User: The target is a restriction endonuclease type IV Mrr domain-containing protein from Nostoc.

Target sequence: MNNIEYASQVLLELRSITQLAKLPVVIATLRRISPYVFEELVLTCCFEQGWQIQRNFRYTGDGGIDGRVLILGKLYVIQVKRYADYISPEHIKDFLSCIESERASGGFFVHTGITGQLSKQLIRRSDKIILVSGQKLVNFVLGEQLKIIGITIPVKSVNIEQ

Starting minibinder sequence: MTQDELLQTGQDAQARFLKAEENDGVISDADLSRMNKLLEKLFDIALSEDWQGNLARAKEIIAEIRAI

The structures and binding effects here are model predictions, so experiments might show something different.

What does Gln11Asn, in the binder's first helix, do?

Model: It scores far above the starting design, which has no reliable pose. Asn11 lies against target Leu20, Ala21 and Leu23 and hydrogen-bonds to the backbone of Lys22 and Leu23. The shorter side chain probably holds its amide at a suitable distance from that backbone. This variant becomes the current lead.

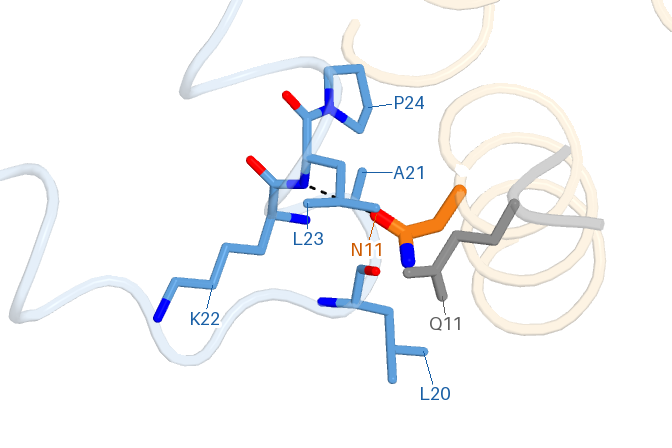
Gln11Asn, with the old side chain in gray, the new one in orange and target residues Leu20 to Pro24 in blue. Dashes in these pictures mark polar contacts in a single prediction; only those that persist from model to model count as bonds in the text.

User: What about Glu21Asp, further along that helix?

Model: It is predicted to bind far worse. The binder's Glu21 hydrogen-bonds to the side chains of target Thr115 and Ser133 and the backbone of Thr115 and Gly134. Aspartate, one carbon shorter, bonds to the backbone of Thr115 and Gly116 instead, apparently unable to span the site. Binder Asn11 also loses its hydrogen bonds. Glu21 stays.

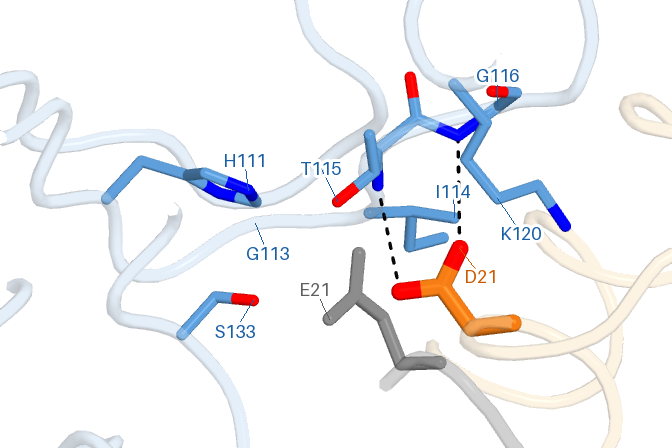
Glu21Asp beside target Ile114, Thr115, Gly116 and Ser133.

User: How does Leu7Lys, also in helix 1, fare?

Model: This substitution is expected to hurt badly. Binder Leu7 makes a nonpolar contact with target Ala21, and with lysine the binder can no longer be placed reliably. A charged group may be a poor partner for alanine's methyl. The lead is unchanged.

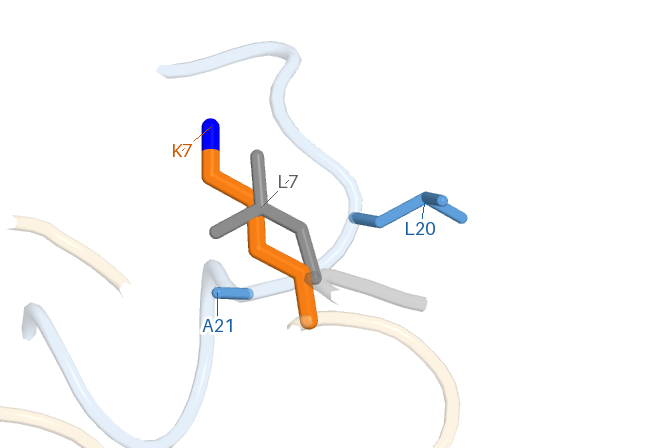
Leu7Lys near target Leu20 and Ala21.

User: And Leu18Tyr in helix 1 with Phe43Val in helix 2?

Model: The pair is far inferior by the score and is dropped. Binder Leu18 touches target Leu23, Ile27, Gly134 and Gln135, whereas tyrosine keeps only Gly134 and Gln135. Binder Phe43 covers target Ala21 and Pro24, while the smaller valine reaches only Pro24. Both substitutions give up hydrophobic contact, so neither can be blamed alone.

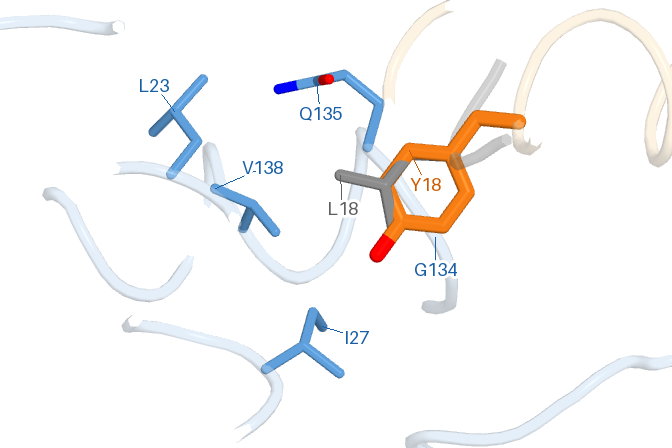
Leu18Tyr among target Leu23, Ile27, Gly134 and Gln135.

User: What happens with Gln14Met and Ala15Tyr, neighbors in helix 1?

Model: Together they are predicted to be advantageous. Binder Met14 rests on target Leu23 and Pro24 as glutamine does, but offers them a nonpolar side chain. Where binder Ala15 only grazes target Leu23, Tyr15 lies against both Leu23 and Gln135, and binder Lys19 now meets Gln135 too. Fuller coverage of this patch may explain the gain, though the credit cannot be divided. Both join Asn11 in the current lead.

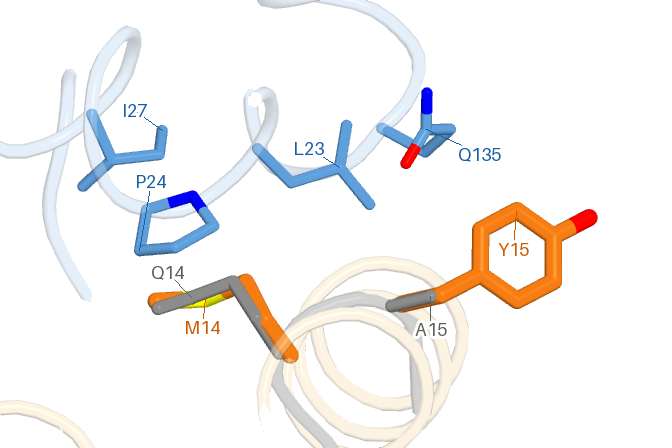
Gln14Met and Ala15Tyr with target Leu23, Pro24, Ile27 and Gln135.

User: How does Leu7Gln with Glu21Asp compare with that lead?

Model: It scores far below it and is not kept. Binder Gln7 lacks leucine's contact with target Ala21, and binder Asp4 and Asn11 lose touch with target Leu20. Binder Asp21 forms a salt bridge with target Lys120 but gives up the bonds to Ser133 and Gly134. Both ends of helix 1 are disturbed.

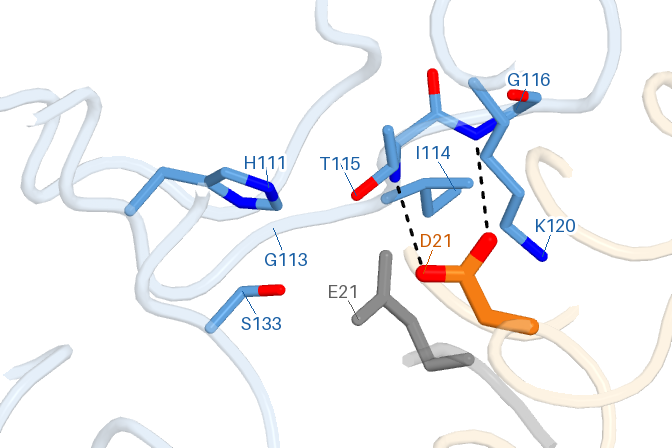
Glu21Asp with target Thr115, Gly116, Lys120 and Ser133.

User: What if Glu21Asp is paired with Asp29Glu, in helix 2?

Model: That combination is predicted to be highly damaging, so the lead stands. Binder Asp21 again misses target Ser133 and Gly134. Binder Asp29 fits against target Tyr86, Gly116 and Gln117 and hydrogen-bonds to the Gln117 backbone, but the longer glutamate holds only Tyr86. Both charges are preserved, which points to geometry as the cause.

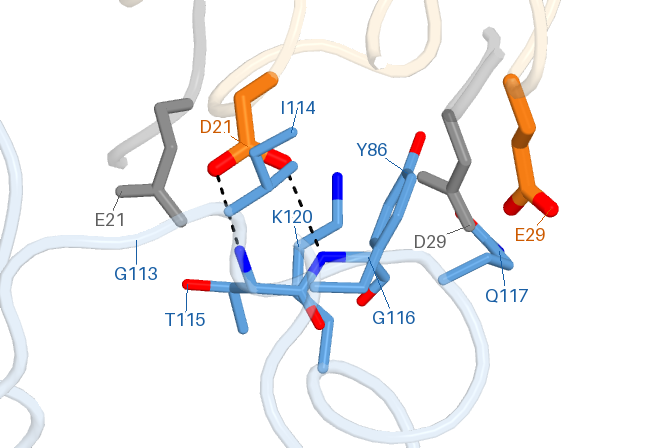
Glu21Asp and Asp29Glu near target Tyr86, Thr115, Gly116 and Gln117.

User: And Glu21Asp alone on the current lead?

Model: It is inferior by the score. Here binder Asp21 keeps a hydrogen bond to the target's Thr115 side chain and adds the Lys120 salt bridge, yet still lacks the bonds to Ser133 and Gly134. A backbone hydrogen bond between binder Leu18 and target Gln135 also disappears. The salt bridge seems not to make up for the lost reach, and glutamate remains.

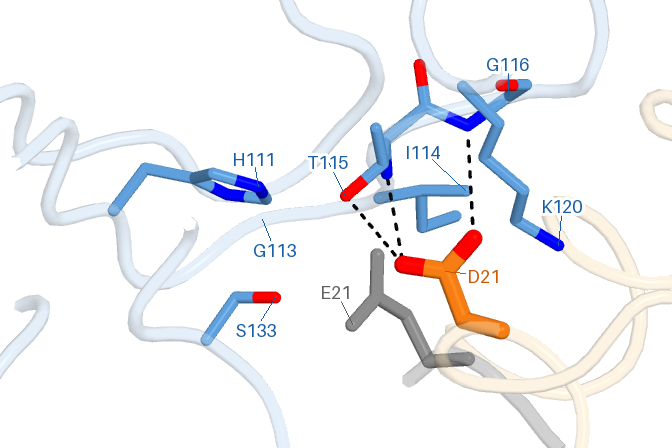
Glu21Asp alongside target Ile114, Thr115, Lys120 and Ser133.

User: What does Gly10Ala do in helix 1?

Model: It is predicted to be tolerated, scoring about level with the lead. Binder Gly10 has no consistent target contact, and alanine's methyl only brushes target Pro24. Binder Asn11 gains contact with that proline, and binder Phe43 with target Val25, without a clear benefit. The lead keeps glycine.

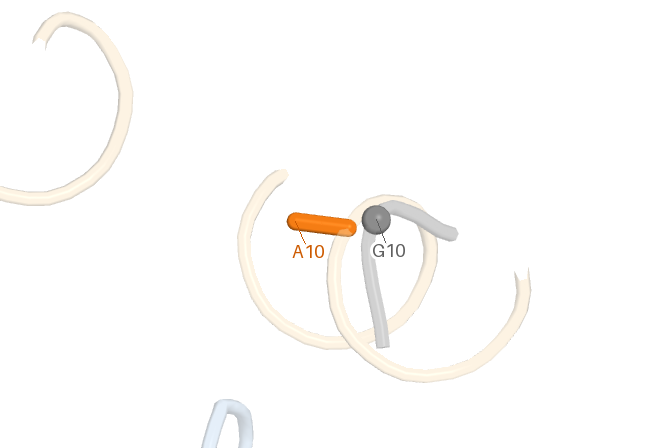
Gly10Ala, with no target residue close enough to be drawn.

User: How about Glu21Asp together with Ile61Leu, in helix 3?

Model: This variant is predicted to bind worse and is set aside. Neither side chain at binder position 61 steadily engages the target. Binder Asp21 once more loses target Ser133 and Gly134, while binder Leu18 parts from target Ile27 and Gln135. The outcome resembles that of Glu21Asp alone, suggesting that aspartate accounts for much of it.

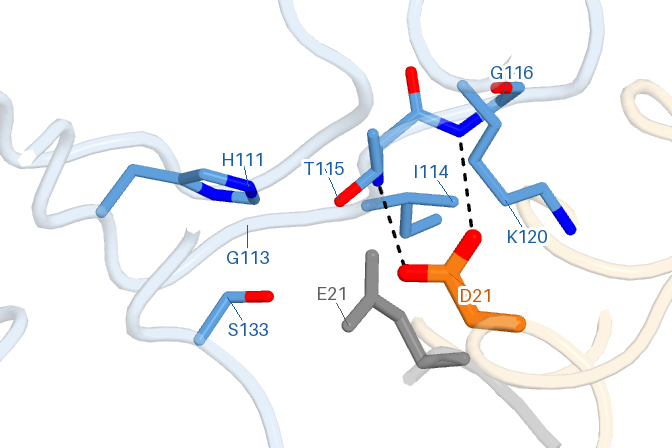
Glu21Asp in the vicinity of target Ile114, Thr115, Gly116 and Ser133.

User: What is the effect of Leu47Val, in helix 2?

Model: It scores far below the lead. Binder Leu47 only skims target Gln19, Ala21 and Val25, and the shorter valine makes no lasting contact. That small loss hardly explains the outcome, but binder Leu7 also leaves target Ala21, and binder Asn11 and Leu18 lose hydrogen bonds to target Lys22 and Gln135, respectively. Leucine may help position the neighboring helix, and it is retained.

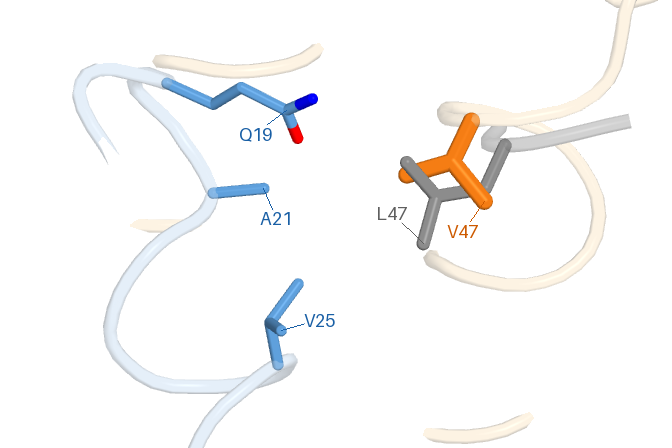
Leu47Val opposite target Gln19, Ala21 and Val25.

User: And Leu7Gln by itself?

Model: It is expected to hurt greatly. The contact with target Ala21 vanishes and the pose shifts, taking binder Asp4 off target Leu20 and binder Asn11 off both Leu20 and Ala21. Along with the lysine variant, this suggests that a hydrophobic residue at position 7 helps seat this end of helix 1. Leu7 stays.

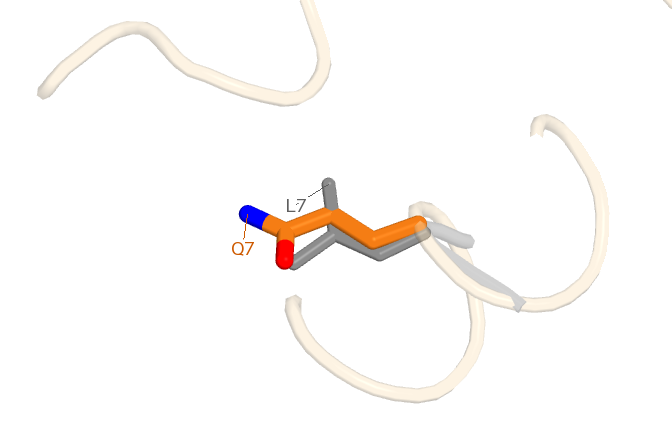
Leu7Gln with the old binder laid onto the new pose and no target residue near enough to be drawn.

User: What about Asp29Glu by itself?

Model: Predicted binding is far worse, so the lead keeps aspartate. Binder Glu29 holds on to target Tyr86 but loses Gly116 and Gln117, including the hydrogen bond to the Gln117 backbone. Farther away, binder Asn11 loses its bond to target Lys22. The extra carbon probably carries the carboxylate past the spot where aspartate fits.

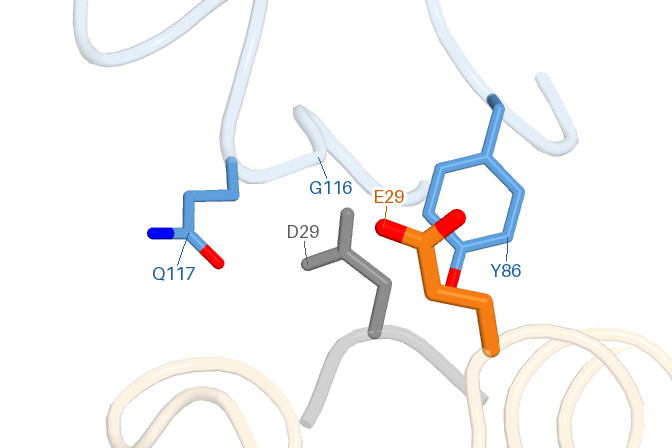
Asp29Glu beside target Tyr86, Gly116 and Gln117.

User: How does Leu18Gly fare with Ile27Thr, in the loop after helix 1?

Model: The variant is far inferior by the score and is discarded; it has no dependable pose. Glycine removes the binder side chain that meets target Leu23, Ile27, Gly134 and Gln135, and it tends to destabilize helices. Binder Ile27 has only a glancing contact with target Gln117, making Leu18Gly the likelier cause, though it is not isolated.

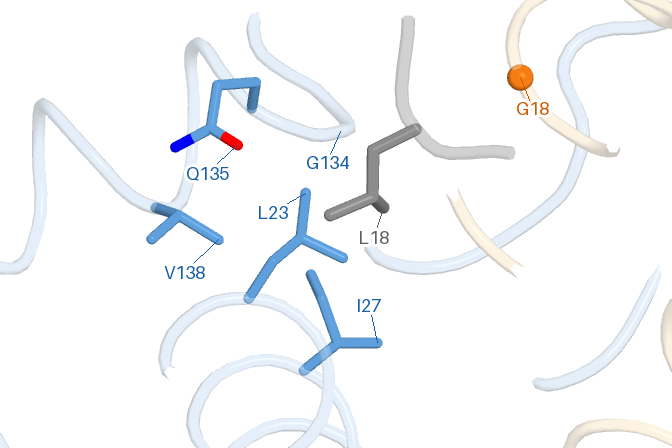
Leu18Gly with target Leu23, Ile27, Gly134 and Gln135.

User: What comes of Asp4Ile, early in helix 1, with Leu47Phe?

Model: They are predicted to be very damaging together. Binder Ile4 touches target Leu20 just as aspartate does, and binder Phe47 sits more fully on target Ala21 and Val25 than leucine. However, binder Phe43 loses Ala21, and hydrogen bonds from binder Leu18 to target Gln135 and binder Ser33 to target Asp85 disappear. The new ring might crowd Phe43, but either substitution could be responsible. Neither is carried forward.

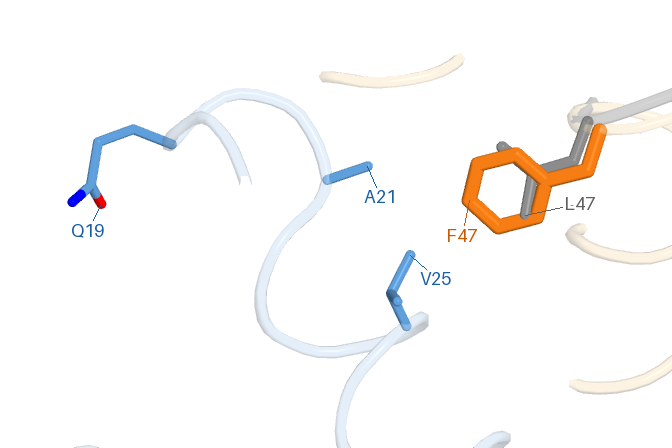
Leu47Phe near target Gln19, Ala21 and Val25.

User: And Met14Leu, combined with Gln52Glu in helix 3?

Model: This pair scores far below the lead, which stays as it is. Binder Leu14 keeps methionine's contacts with target Leu23 and Pro24, and position 52 has no stable target contact either way, so the direct contacts do not explain the drop. Nearby, binder Leu7 moves from target Ala21 to Leu20, and binder Asn11 trades its packing against those residues for a bond to the Leu20 backbone. Branched leucine may nudge the helix, although the added charge could also matter.

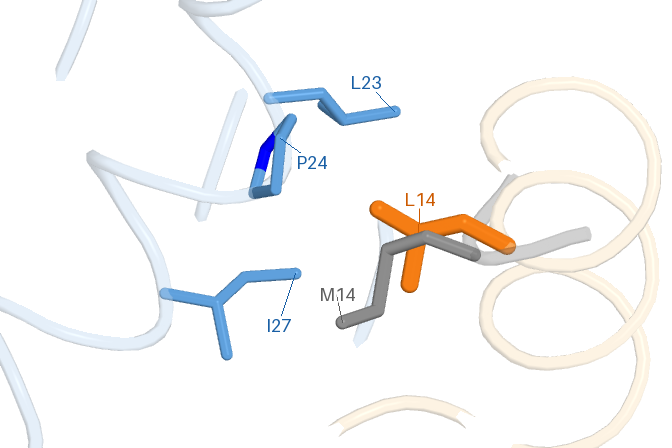
Met14Leu beside target Leu23, Pro24 and Ile27.

User: What does Phe43Arg do?

Model: It is expected to hurt severely and is not adopted. The binder's Phe43 ring lies over target Ala21 and Pro24, and with arginine no trustworthy pose emerges. As with lysine at binder position 7, a positive charge seems ill suited to this nonpolar surface.

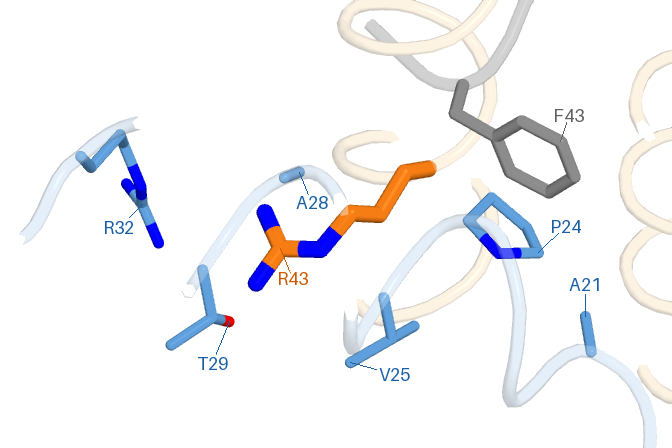
Phe43Arg with target Ala21, Pro24, Val25 and Arg32.

User: How about Glu21Met?

Model: It is predicted to bind far worse, and the binder's placement becomes uncertain. Methionine has roughly glutamate's reach but cannot reproduce its hydrogen bonds to target Thr115, Ser133 and Gly134. Taken with the aspartate variants, this suggests that the site needs both the length and the carboxylate. Glu21 is kept.

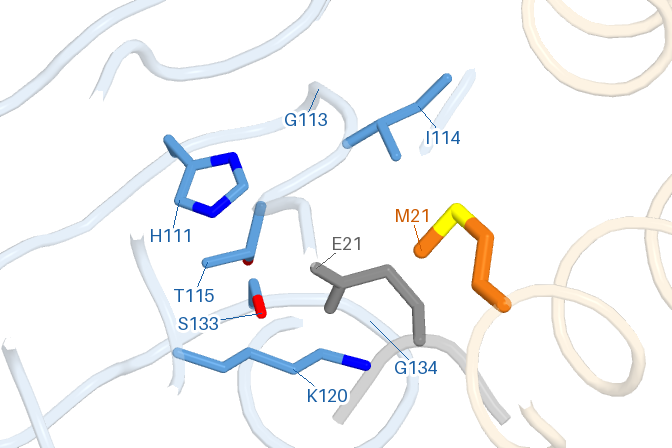
Glu21Met among target Ile114, Thr115, Ser133 and Gly134.

User: Which design is best overall, and what does this target want from a binder?

Model: The best carries Gln11Asn, Gln14Met and Ala15Tyr. It is far superior to the start by the score, and its interface is predicted with confidence.

Final sequence: MTQDELLQTGNDAMYRFLKAEENDGVISDADLSRMNKLLEKLFDIALSEDWQGNLARAKEIIAEIRAI

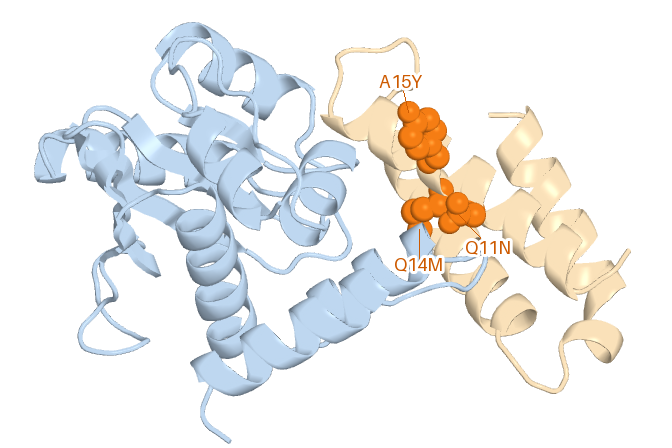
The whole final complex, with the target in pale blue, the binder in pale orange and the side chains that differ from the start as orange spheres.

The predictions favor hydrophobic cover for the target's stretch from Leu20 to Ile27, supplied by binder Leu7, Leu18, Phe43 and the Met14 and Tyr15 pair, with Leu47 at the edge. Within that patch they favor a short amide at binder position 11, where asparagine bonds to the target backbone and brings the large predicted gain.

The polar part of the site appears to need acids of particular lengths: glutamate at binder position 21 to link target Thr115 with Ser133 and Gly134, and aspartate at binder position 29 to meet the target's Gln117 backbone. Binder Phe17, Leu32 and Asn36 also gather around target Ile114, and binder Asp24 forms a salt bridge with target Arg124, though no variant tests those positions.

The predictions argue against polar or charged replacements for binder Leu7, arginine at 43, valine at 47, and exchanging aspartate and glutamate at 21 or 29. Variants that replace Leu18 or Met14 also fare poorly, though each carries a second substitution. On this target, even a chemically conservative substitution can be costly in the predictions when it changes a side chain's reach.